# Reshaping a minibinder on an ArsR-type protein

The surface this binder covers is mostly helical, with leucines, isoleucines and tyrosines interspersed with polar side chains. It belongs to an HTH ArsR-type domain-containing protein from Bacillaceae, and the binder is an 85-residue, three-helix miniprotein. Every structure and binding outcome here is computed rather than measured.

Target: MPDVYRALGDPTRRRILRMLKQGSKTQKEIVEAFDISQPAIKKHLNILLEEKIISERLKGKYRIYSLNPNSLQIAYQDMLQYIGELLDNQLVSLKDYVERGEIRDEQD

Starting binder: SDKEKIDKAFKYLRKAFSEAIIEVITDDDTVESLEKLRKTFEKSLEYGVKVLSSSPEYKKDAEIFKKLFDKLVDILISIVEILEN

Predicted complex (target, then binder):
């Protein structure tokens, strides 16, 4: 399972990214947009930072968060490749069950 | 034989998946192509449930595959929409 799948699997984190599409935001602006605690928002931001999906810079006393479009493009390509593995795994699973004799009378 | 019929179905499904992935990579409307990939996968699960209708174990695995795949497609669509101009 790619680490990016875990990072982007949470709907709250995807909403944070949609917010950042509009432009860079301070931590305060992000916290104010959600109905969850500031520590919970900080945890989401740290997960996105660890995977380099967003970047952080200081502007005066404020932390400013921005999308990292190159990392998102790389994550997209990685996840598309992972889909190929998942499709193969599903076919292998089907074949394994059929070979164990769990099939009933079936249509063509 | 049943083995030959099943092997033919697997080849067909693998080809359908490959073609759907190629459309995602090459089609101008990436979101539409991703939804087509989701539908192709859903049809493959329906086939498996039909063929293995007496297997509660397979049905559980198919539900896991569906949840994981749906989440993957949702994430991919989100990324496409975030990166679009």
């Amino acid at each position: 399972m790619p680490d990016v799948y875990r990072a982007l699997g949470d709907p709250t984190r995807r909403r944070i990214l949609r917010m950042l599409k509009q432009g860079s935001k301070t931590q305060k602006e992000i916290v104010e947009a959600f109905d969850i605690s500031q520590p919970a928002i900080k945890k989401h931001l740290n997960i996105l930072l660890e995977e380099k999906i967003i970047s952080e810079r200081l502007k005066g006393k404020y932390r400013i968060y921005s999308l990292n479009p190159n990392s998102l493009q790389i994550a997209y390509q990685d996840m598309l490749q992972y889909i190929g593995e998942l499709l193969d795994n599903q076919l292998v699973s089907l074949k394994d069950y059929v070979e164990r004799g769990e099939i009933r009378d079936e249509q063509d | 034989s049943d083995k030959e019929k099943i092997d033919k179905a697997f080849k067909y499904l693998r080809k359908a998946f490959s073609e759907a992935i190629i459309e995602v990579i090459t089609d101008d409307d990436t979101v539409e192509s991703l939804e087509k990939l989701r539908k192709t996968f859903e049809k493959s699960l329906e086939y498996g449930v039909k063929v293995l209708s007496s297997s509660p174990e397979y049905k559980k695995d198919a539900e896991i595959f569906k949840k994981l795949f749906d989440k993957l497609v949702d994430i991919l669509i989100s990324i496409v929409e975030i990166l679009e101009n």

Each mutant carries two mutations in the binder and is compared with the best design so far.

## Leu45→Ala + Leu83→Ala

Q: Is Leu45→Ala + Leu83→Ala predicted to be good or bad for binding?

A: Very bad. In the starting design, Leu45 in helix 2 touches target Gln90, and Leu83 at the end of helix 3 meets target Pro69 and Leu72. The mutant has no reliable docked position, perhaps because alanine is too short to fill these spaces.

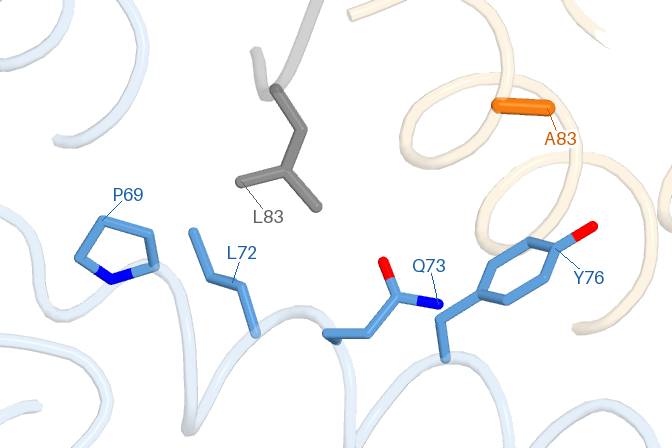
Leu83→Ala overlaid on the earlier pose near target Pro69 and Leu72, with the old side chain gray, the new one orange and target residues blue. In every panel, a dashed line is a polar contact in that particular model; only those that persist from model to model count as bonds in the text.

## Phe69→Tyr + Leu76→Gln

Q: Is the Phe69→Tyr + Leu76→Gln mutant predicted to bind more tightly than the best design so far?

A: No, far more weakly. In helix 3, Phe69 lies against target Ile83, Leu86 and Leu87, and Leu76 against target Tyr76 and Ile83. The mutant cannot be placed convincingly. Both mutations bring polar groups to an oily surface, where they probably lack hydrogen-bond partners.

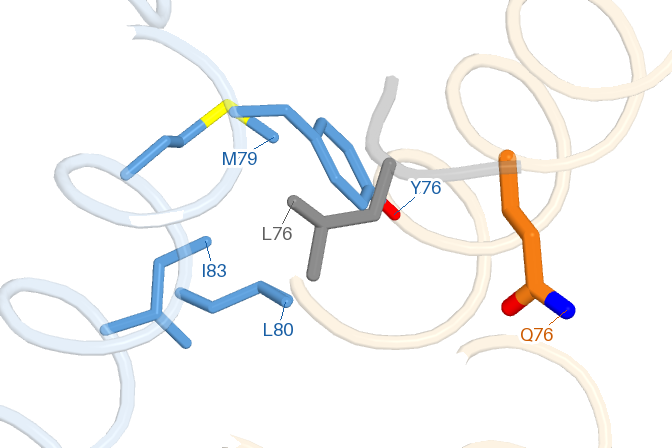
Leu76→Gln beside target Tyr76, Met79, Leu80 and Ile83.

## Asp61→Asn + Leu83→Ala

Q: How would Asp61→Asn + Leu83→Ala change modelled engagement with the target?

A: It weakens it sharply. Asp61 in helix 3 originally hydrogen-bonds to target Tyr97, but the mutant's placement is uncertain. Asparagine can still form hydrogen bonds, so the repeated trimming of Leu83 is the likelier cause, though it is never tested alone.

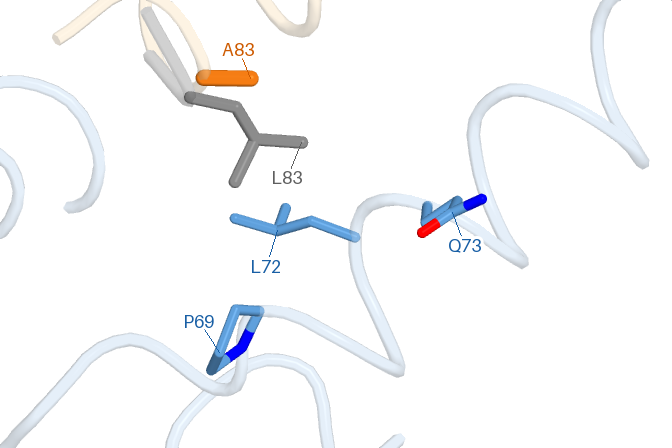
Leu83→Ala beside target Pro69, Leu72 and Gln73.

## Ser54→Asp + Tyr58→Ile

Q: Is it true that Ser54→Asp + Tyr58→Ile would leave predicted binding unaffected?

A: No, it drops. Loop residue Ser54 touches target Arg104, whereas aspartate finds no lasting partner. Tyr58 in helix 3 spans target Leu94 and Tyr97, but the smaller isoleucine reaches only Tyr97. Binder Asp2 and Asp7 also end up near target Glu102 and Glu99, so repulsion may add to the cost.

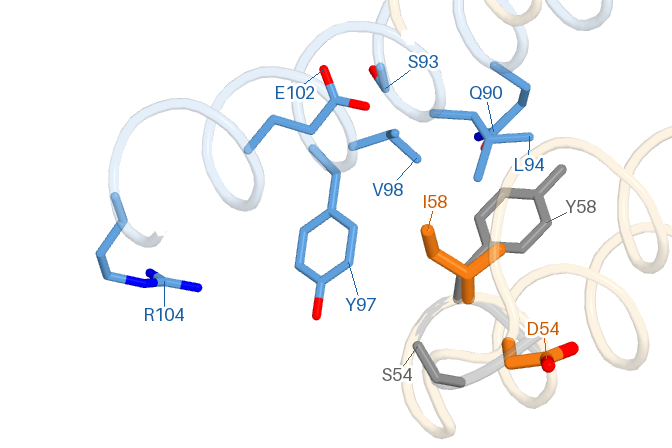
Ser54→Asp + Tyr58→Ile near target Leu94, Tyr97 and Arg104.

## Lys5→Ile + Ser55→Ala

Q: True or false: Lys5→Ile + Ser55→Ala would outperform the best design so far in computed binding.

A: False, it underperforms. Neither side chain at position 5 in helix 1 holds the target, and alanine gives up only the loop serine's glancing contact with target Tyr97 and Glu102. Elsewhere, binder Arg14 loses its salt bridge to target Asp88. The local contacts do not explain the decline.

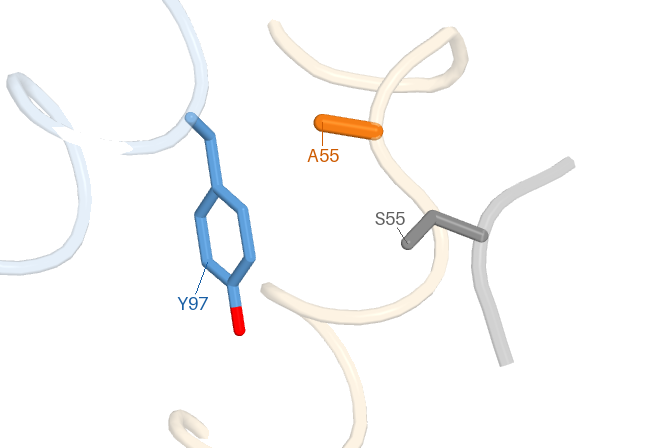
Ser55→Ala near target Tyr97, with the old binder overlaid on the new pose.

## Arg14→Gln + Phe65→Tyr

Q: Good or bad for predicted binding: Arg14→Gln + Phe65→Tyr?

A: Very bad. Arg14 in helix 1 pairs with target Asp88, while Phe65 in helix 3 nestles among target Leu86, Asn89, Gln90 and Ser93. No dependable complex emerges for the mutant. Glutamine removes the charge, and tyrosine's hydroxyl may crowd the ring's niche.

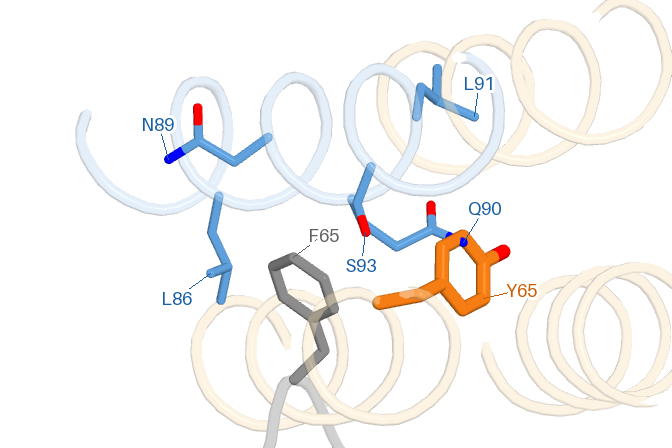
Phe65→Tyr overlaid on the earlier pose near target Leu86, Asn89, Gln90 and Ser93.

## Phe41→Asn + Glu57→Ile

Q: Does Phe41→Asn + Glu57→Ile bind more tightly in the model than the best design so far?

A: No, much more weakly. Phe41 in helix 2 covers target Leu87 and Gln90. Glu57 in helix 3 rests against target Tyr97, with a hydrogen bond involving the backbone. The mutant docks unconvincingly, so any relief from removing a negative charge near target Glu102 is seemingly outweighed, perhaps by the loss of the ring.

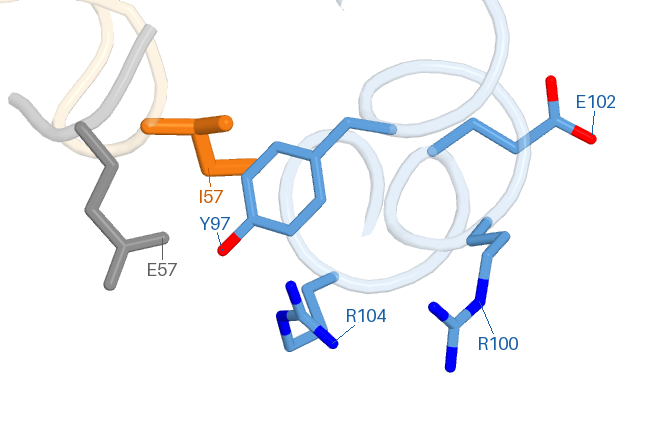
Glu57→Ile near target Tyr97, Glu102 and Arg104.

## Lys5→Glu + Leu76→Phe

Q: How would Lys5→Glu + Leu76→Phe change predicted engagement?

A: It weakens it greatly, leaving no trustworthy pose. Lys5 has no stable target contact to lose, which points tentatively to position 76. Phenylalanine is hydrophobic but may be too bulky beside target Tyr76 and Ile83. Together with the glutamine mutant, this suggests that both shape and polarity matter there.

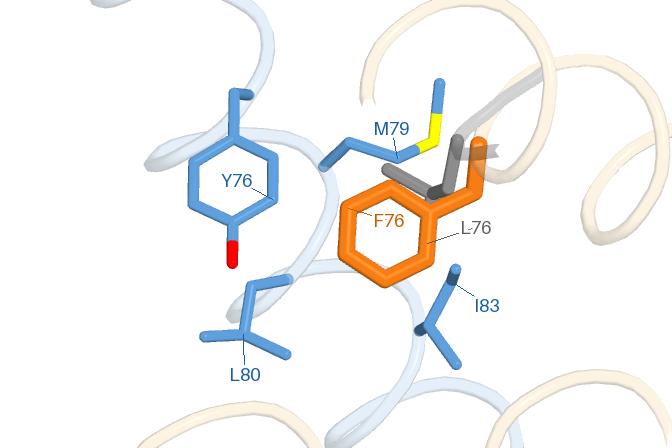
Leu76→Phe beside target Tyr76, Met79, Leu80 and Ile83.

## Glu57→Val + Ile79→Arg

Q: Would Glu57→Val + Ile79→Arg leave computed binding unaffected?

A: No, it falls steeply. Ile79 in helix 3 sits among target Leu8, Leu72 and Tyr76, an unwelcoming place for a long, charged arginine. Valine may also disturb Glu57's hold on target Tyr97. With the mutant's position unresolved, neither explanation can be checked.

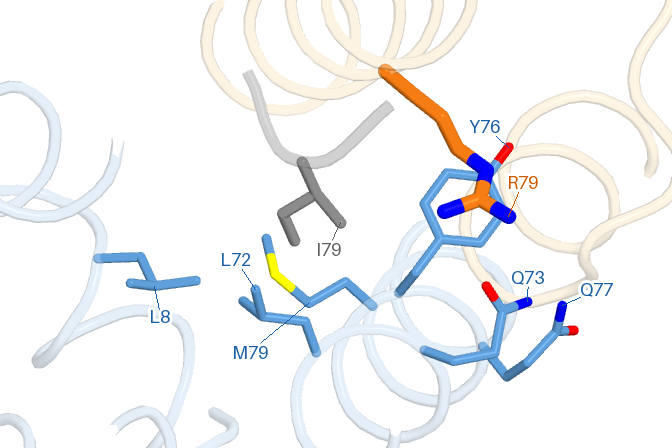
Ile79→Arg overlaid on the earlier pose near target Leu8, Leu72 and Tyr76.

## Leu34→Met + Leu52→Gln

Q: True or false: Leu34→Met + Leu52→Gln is predicted to outperform the best design so far.

A: False, it falls far short. Both sites are in helix 2. Methionine, like Leu34, only grazes target Tyr76. Leu52 contacts target Leu94, Tyr97, Val98 and Ile103, but glutamine keeps only Tyr97, and binder Glu57 and Asp61 lose their hydrogen bonds to that tyrosine. A polar amide probably loosens this hydrophobic cluster.

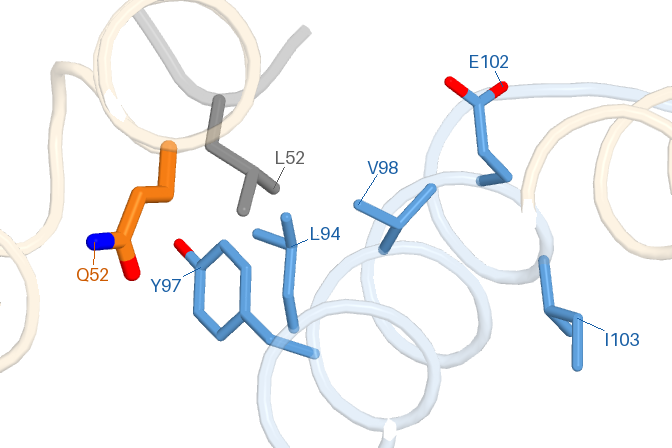
Leu52→Gln near target Leu94, Tyr97, Val98 and Ile103.

## Ile6→Ala + Leu72→Thr

Q: Is Ile6→Ala + Leu72→Thr predicted to be good or bad for binding?

A: Good, and it becomes the best design so far. Alanine in helix 1 still touches target Val98. Threonine in helix 3 gives up target Tyr5 but keeps Met79, Tyr82 and Ile83. Nearby, binder Leu76 gains target Met79 and binder Ile79 gains target Ala75, although some contacts elsewhere disappear. Smaller side chains may let the helices settle more comfortably, but the credit belongs to the pair.

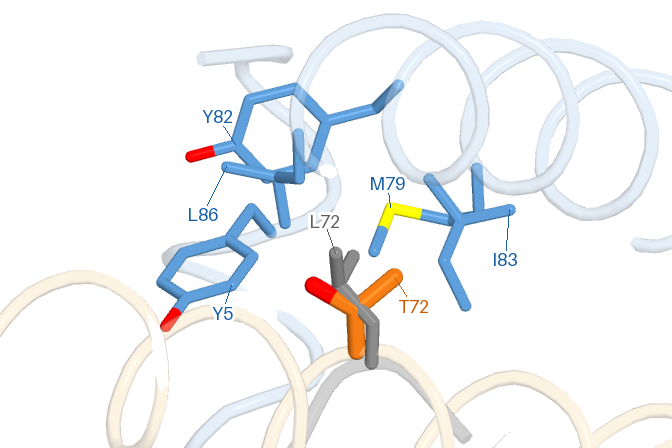
Leu72→Thr among target Tyr5, Met79, Tyr82 and Ile83.

## Asp61→Lys + Ile79→Leu

Q: Is Asp61→Lys + Ile79→Leu expected to bind more tightly than the best design so far?

A: Yes, and both mutations are carried forward alongside Ala6 and Thr72. Lysine trades aspartate's hydrogen bond to target Tyr97 for contact with Ser93. Leucine at 79 releases target Leu72 but keeps Leu8, Ala75 and Tyr76, preserving the hydrophobic character that arginine lacks. Binder Phe17 and Leu37 gain target Gln90 and Leu87, respectively, while a few other contacts go. The benefit may reflect an overall change in fit.

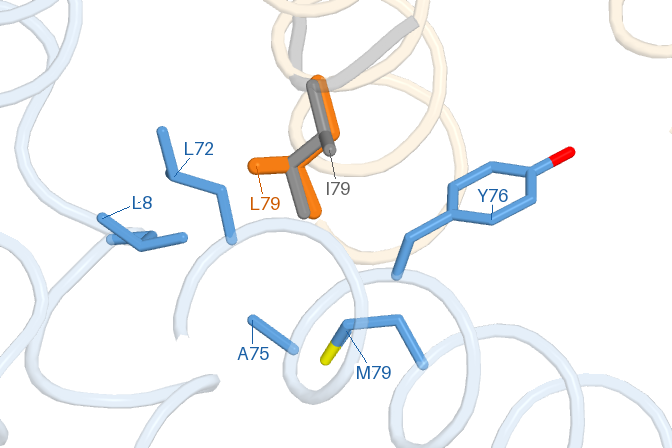
Ile79→Leu among target Leu8, Leu72, Ala75 and Tyr76.

## Ile75→Thr + Ile82→Leu

Q: How would Ile75→Thr + Ile82→Leu change modelled engagement?

A: It weakens it considerably. In helix 3, Ile75 touches target Tyr5, Leu8, Gly9 and Met79, while threonine retains only Leu8 and Met79. Leucine at 82 keeps target Leu17 but exchanges Arg18 for Lys21 and Leu72. Hydrogen bonds from binder Ser78 to target Arg14 and binder Ser44 to target Gln90 also go, suggesting that the disturbance spreads.

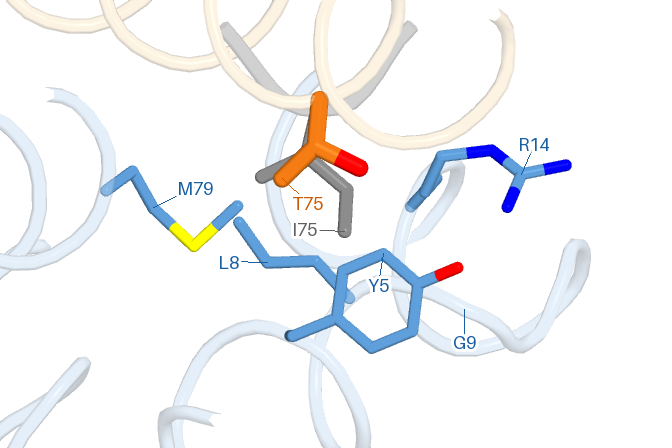
Ile75→Thr near target Tyr5, Leu8, Gly9 and Met79.

## Thr72→Lys + Leu83→Asp

Q: Is it true that Thr72→Lys + Leu83→Asp would leave predicted binding unaffected?

A: No, it plunges. Thr72 faces target Met79, Tyr82 and Ile83, and binder Leu83 now meets target Leu72, Gln73 and Tyr76. The mutant has no credible docking arrangement. Burying a charge against either largely nonpolar patch probably costs much more than accommodating threonine's hydroxyl.

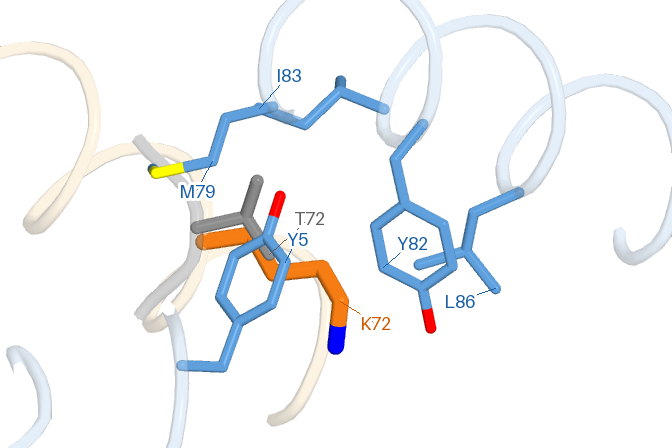
Thr72→Lys near target Met79, Tyr82 and Ile83.

## Phe41→Met + Phe65→Asn

Q: True or false: Phe41→Met + Phe65→Asn would beat the best design so far in computed binding.

A: False, it underperforms. Methionine keeps target Gln90 but loses Leu87. Asparagine hydrogen-bonds to the backbone of target Leu86, yet abandons the ring's contacts with Asn89, Gln90 and Ser93. The new bond apparently cannot replace the broad coverage of the phenylalanines.

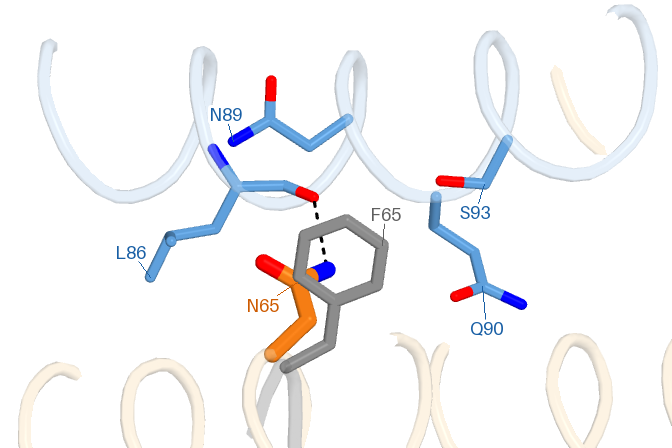
Phe65→Asn near target Leu86, Asn89, Gln90 and Ser93.

## Phe10→Tyr + Ser44→Ile

Q: Good or bad for predicted binding: Phe10→Tyr + Ser44→Ile?

A: Very bad. Tyrosine in helix 1 keeps Phe10's contacts with target Leu91 and Lys95. Ser44 in helix 2 hydrogen-bonds to target Gln90, whereas isoleucine has no hydroxyl and only brushes target Leu91. Binder Phe17, Leu37 and Phe65 lose contacts too, so a bulkier residue at 44 may be prying the helices apart.

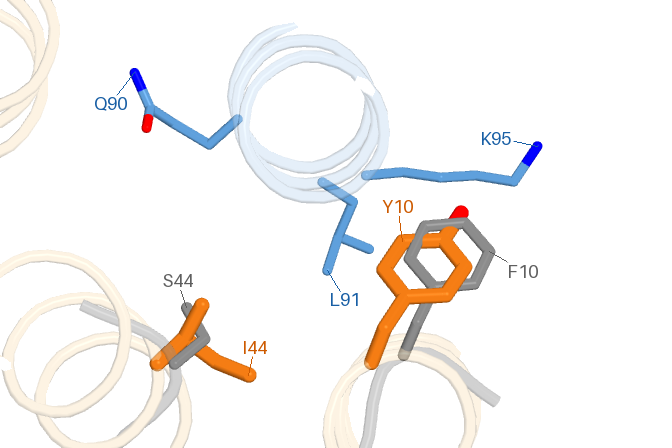
Phe10→Tyr + Ser44→Ile near target Gln90, Leu91 and Lys95.

## What this target wants

The best design overall carries Ile6→Ala + Asp61→Lys + Leu72→Thr + Ile79→Leu. It is predicted to bind better than the starting design, with a confidently modelled interface.

Final binder: SDKEKADKAFKYLRKAFSEAIIEVITDDDTVESLEKLRKTFEKSLEYGVKVLSSSPEYKKKAEIFKKLFDKTVDILISLVEILEN

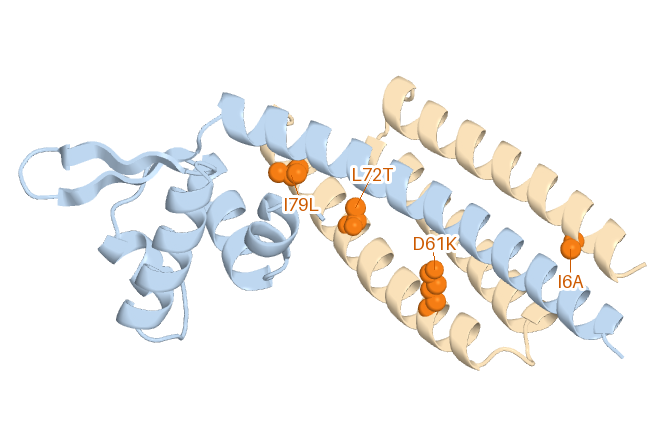
The final complex, with the target pale blue, the binder pale orange and the side chains that differ from the start as orange spheres.

Because the mutations come in pairs, preferences at single positions remain inferences. The predictions favor a hydrophobic face on helix 3, with binder Ile75, Leu76, Leu79 and Leu83 covering the patch around target Leu8, Tyr76 and Met79. They favor phenylalanines at binder positions 41, 65 and 69 along target Ile83 to Ser93, and binder Leu52 and Tyr58 beside target Tyr97.

Binder position 44 appears to need a small hydrogen-bonding side chain for target Gln90. Smaller residues suit positions 6 and 72 together, and lysine fits at 61 alongside Leu79. The starting design's Arg14 salt bridge and Asp61 hydrogen bond both appear dispensable.

The predictions argue against charges at binder positions 72, 79 and 83, polar replacements at 41, 52, 65, 69, 75 and 76, extra bulk at 44 and 76, branched hydrophobic residues at 57, and trimming Leu83 to alanine.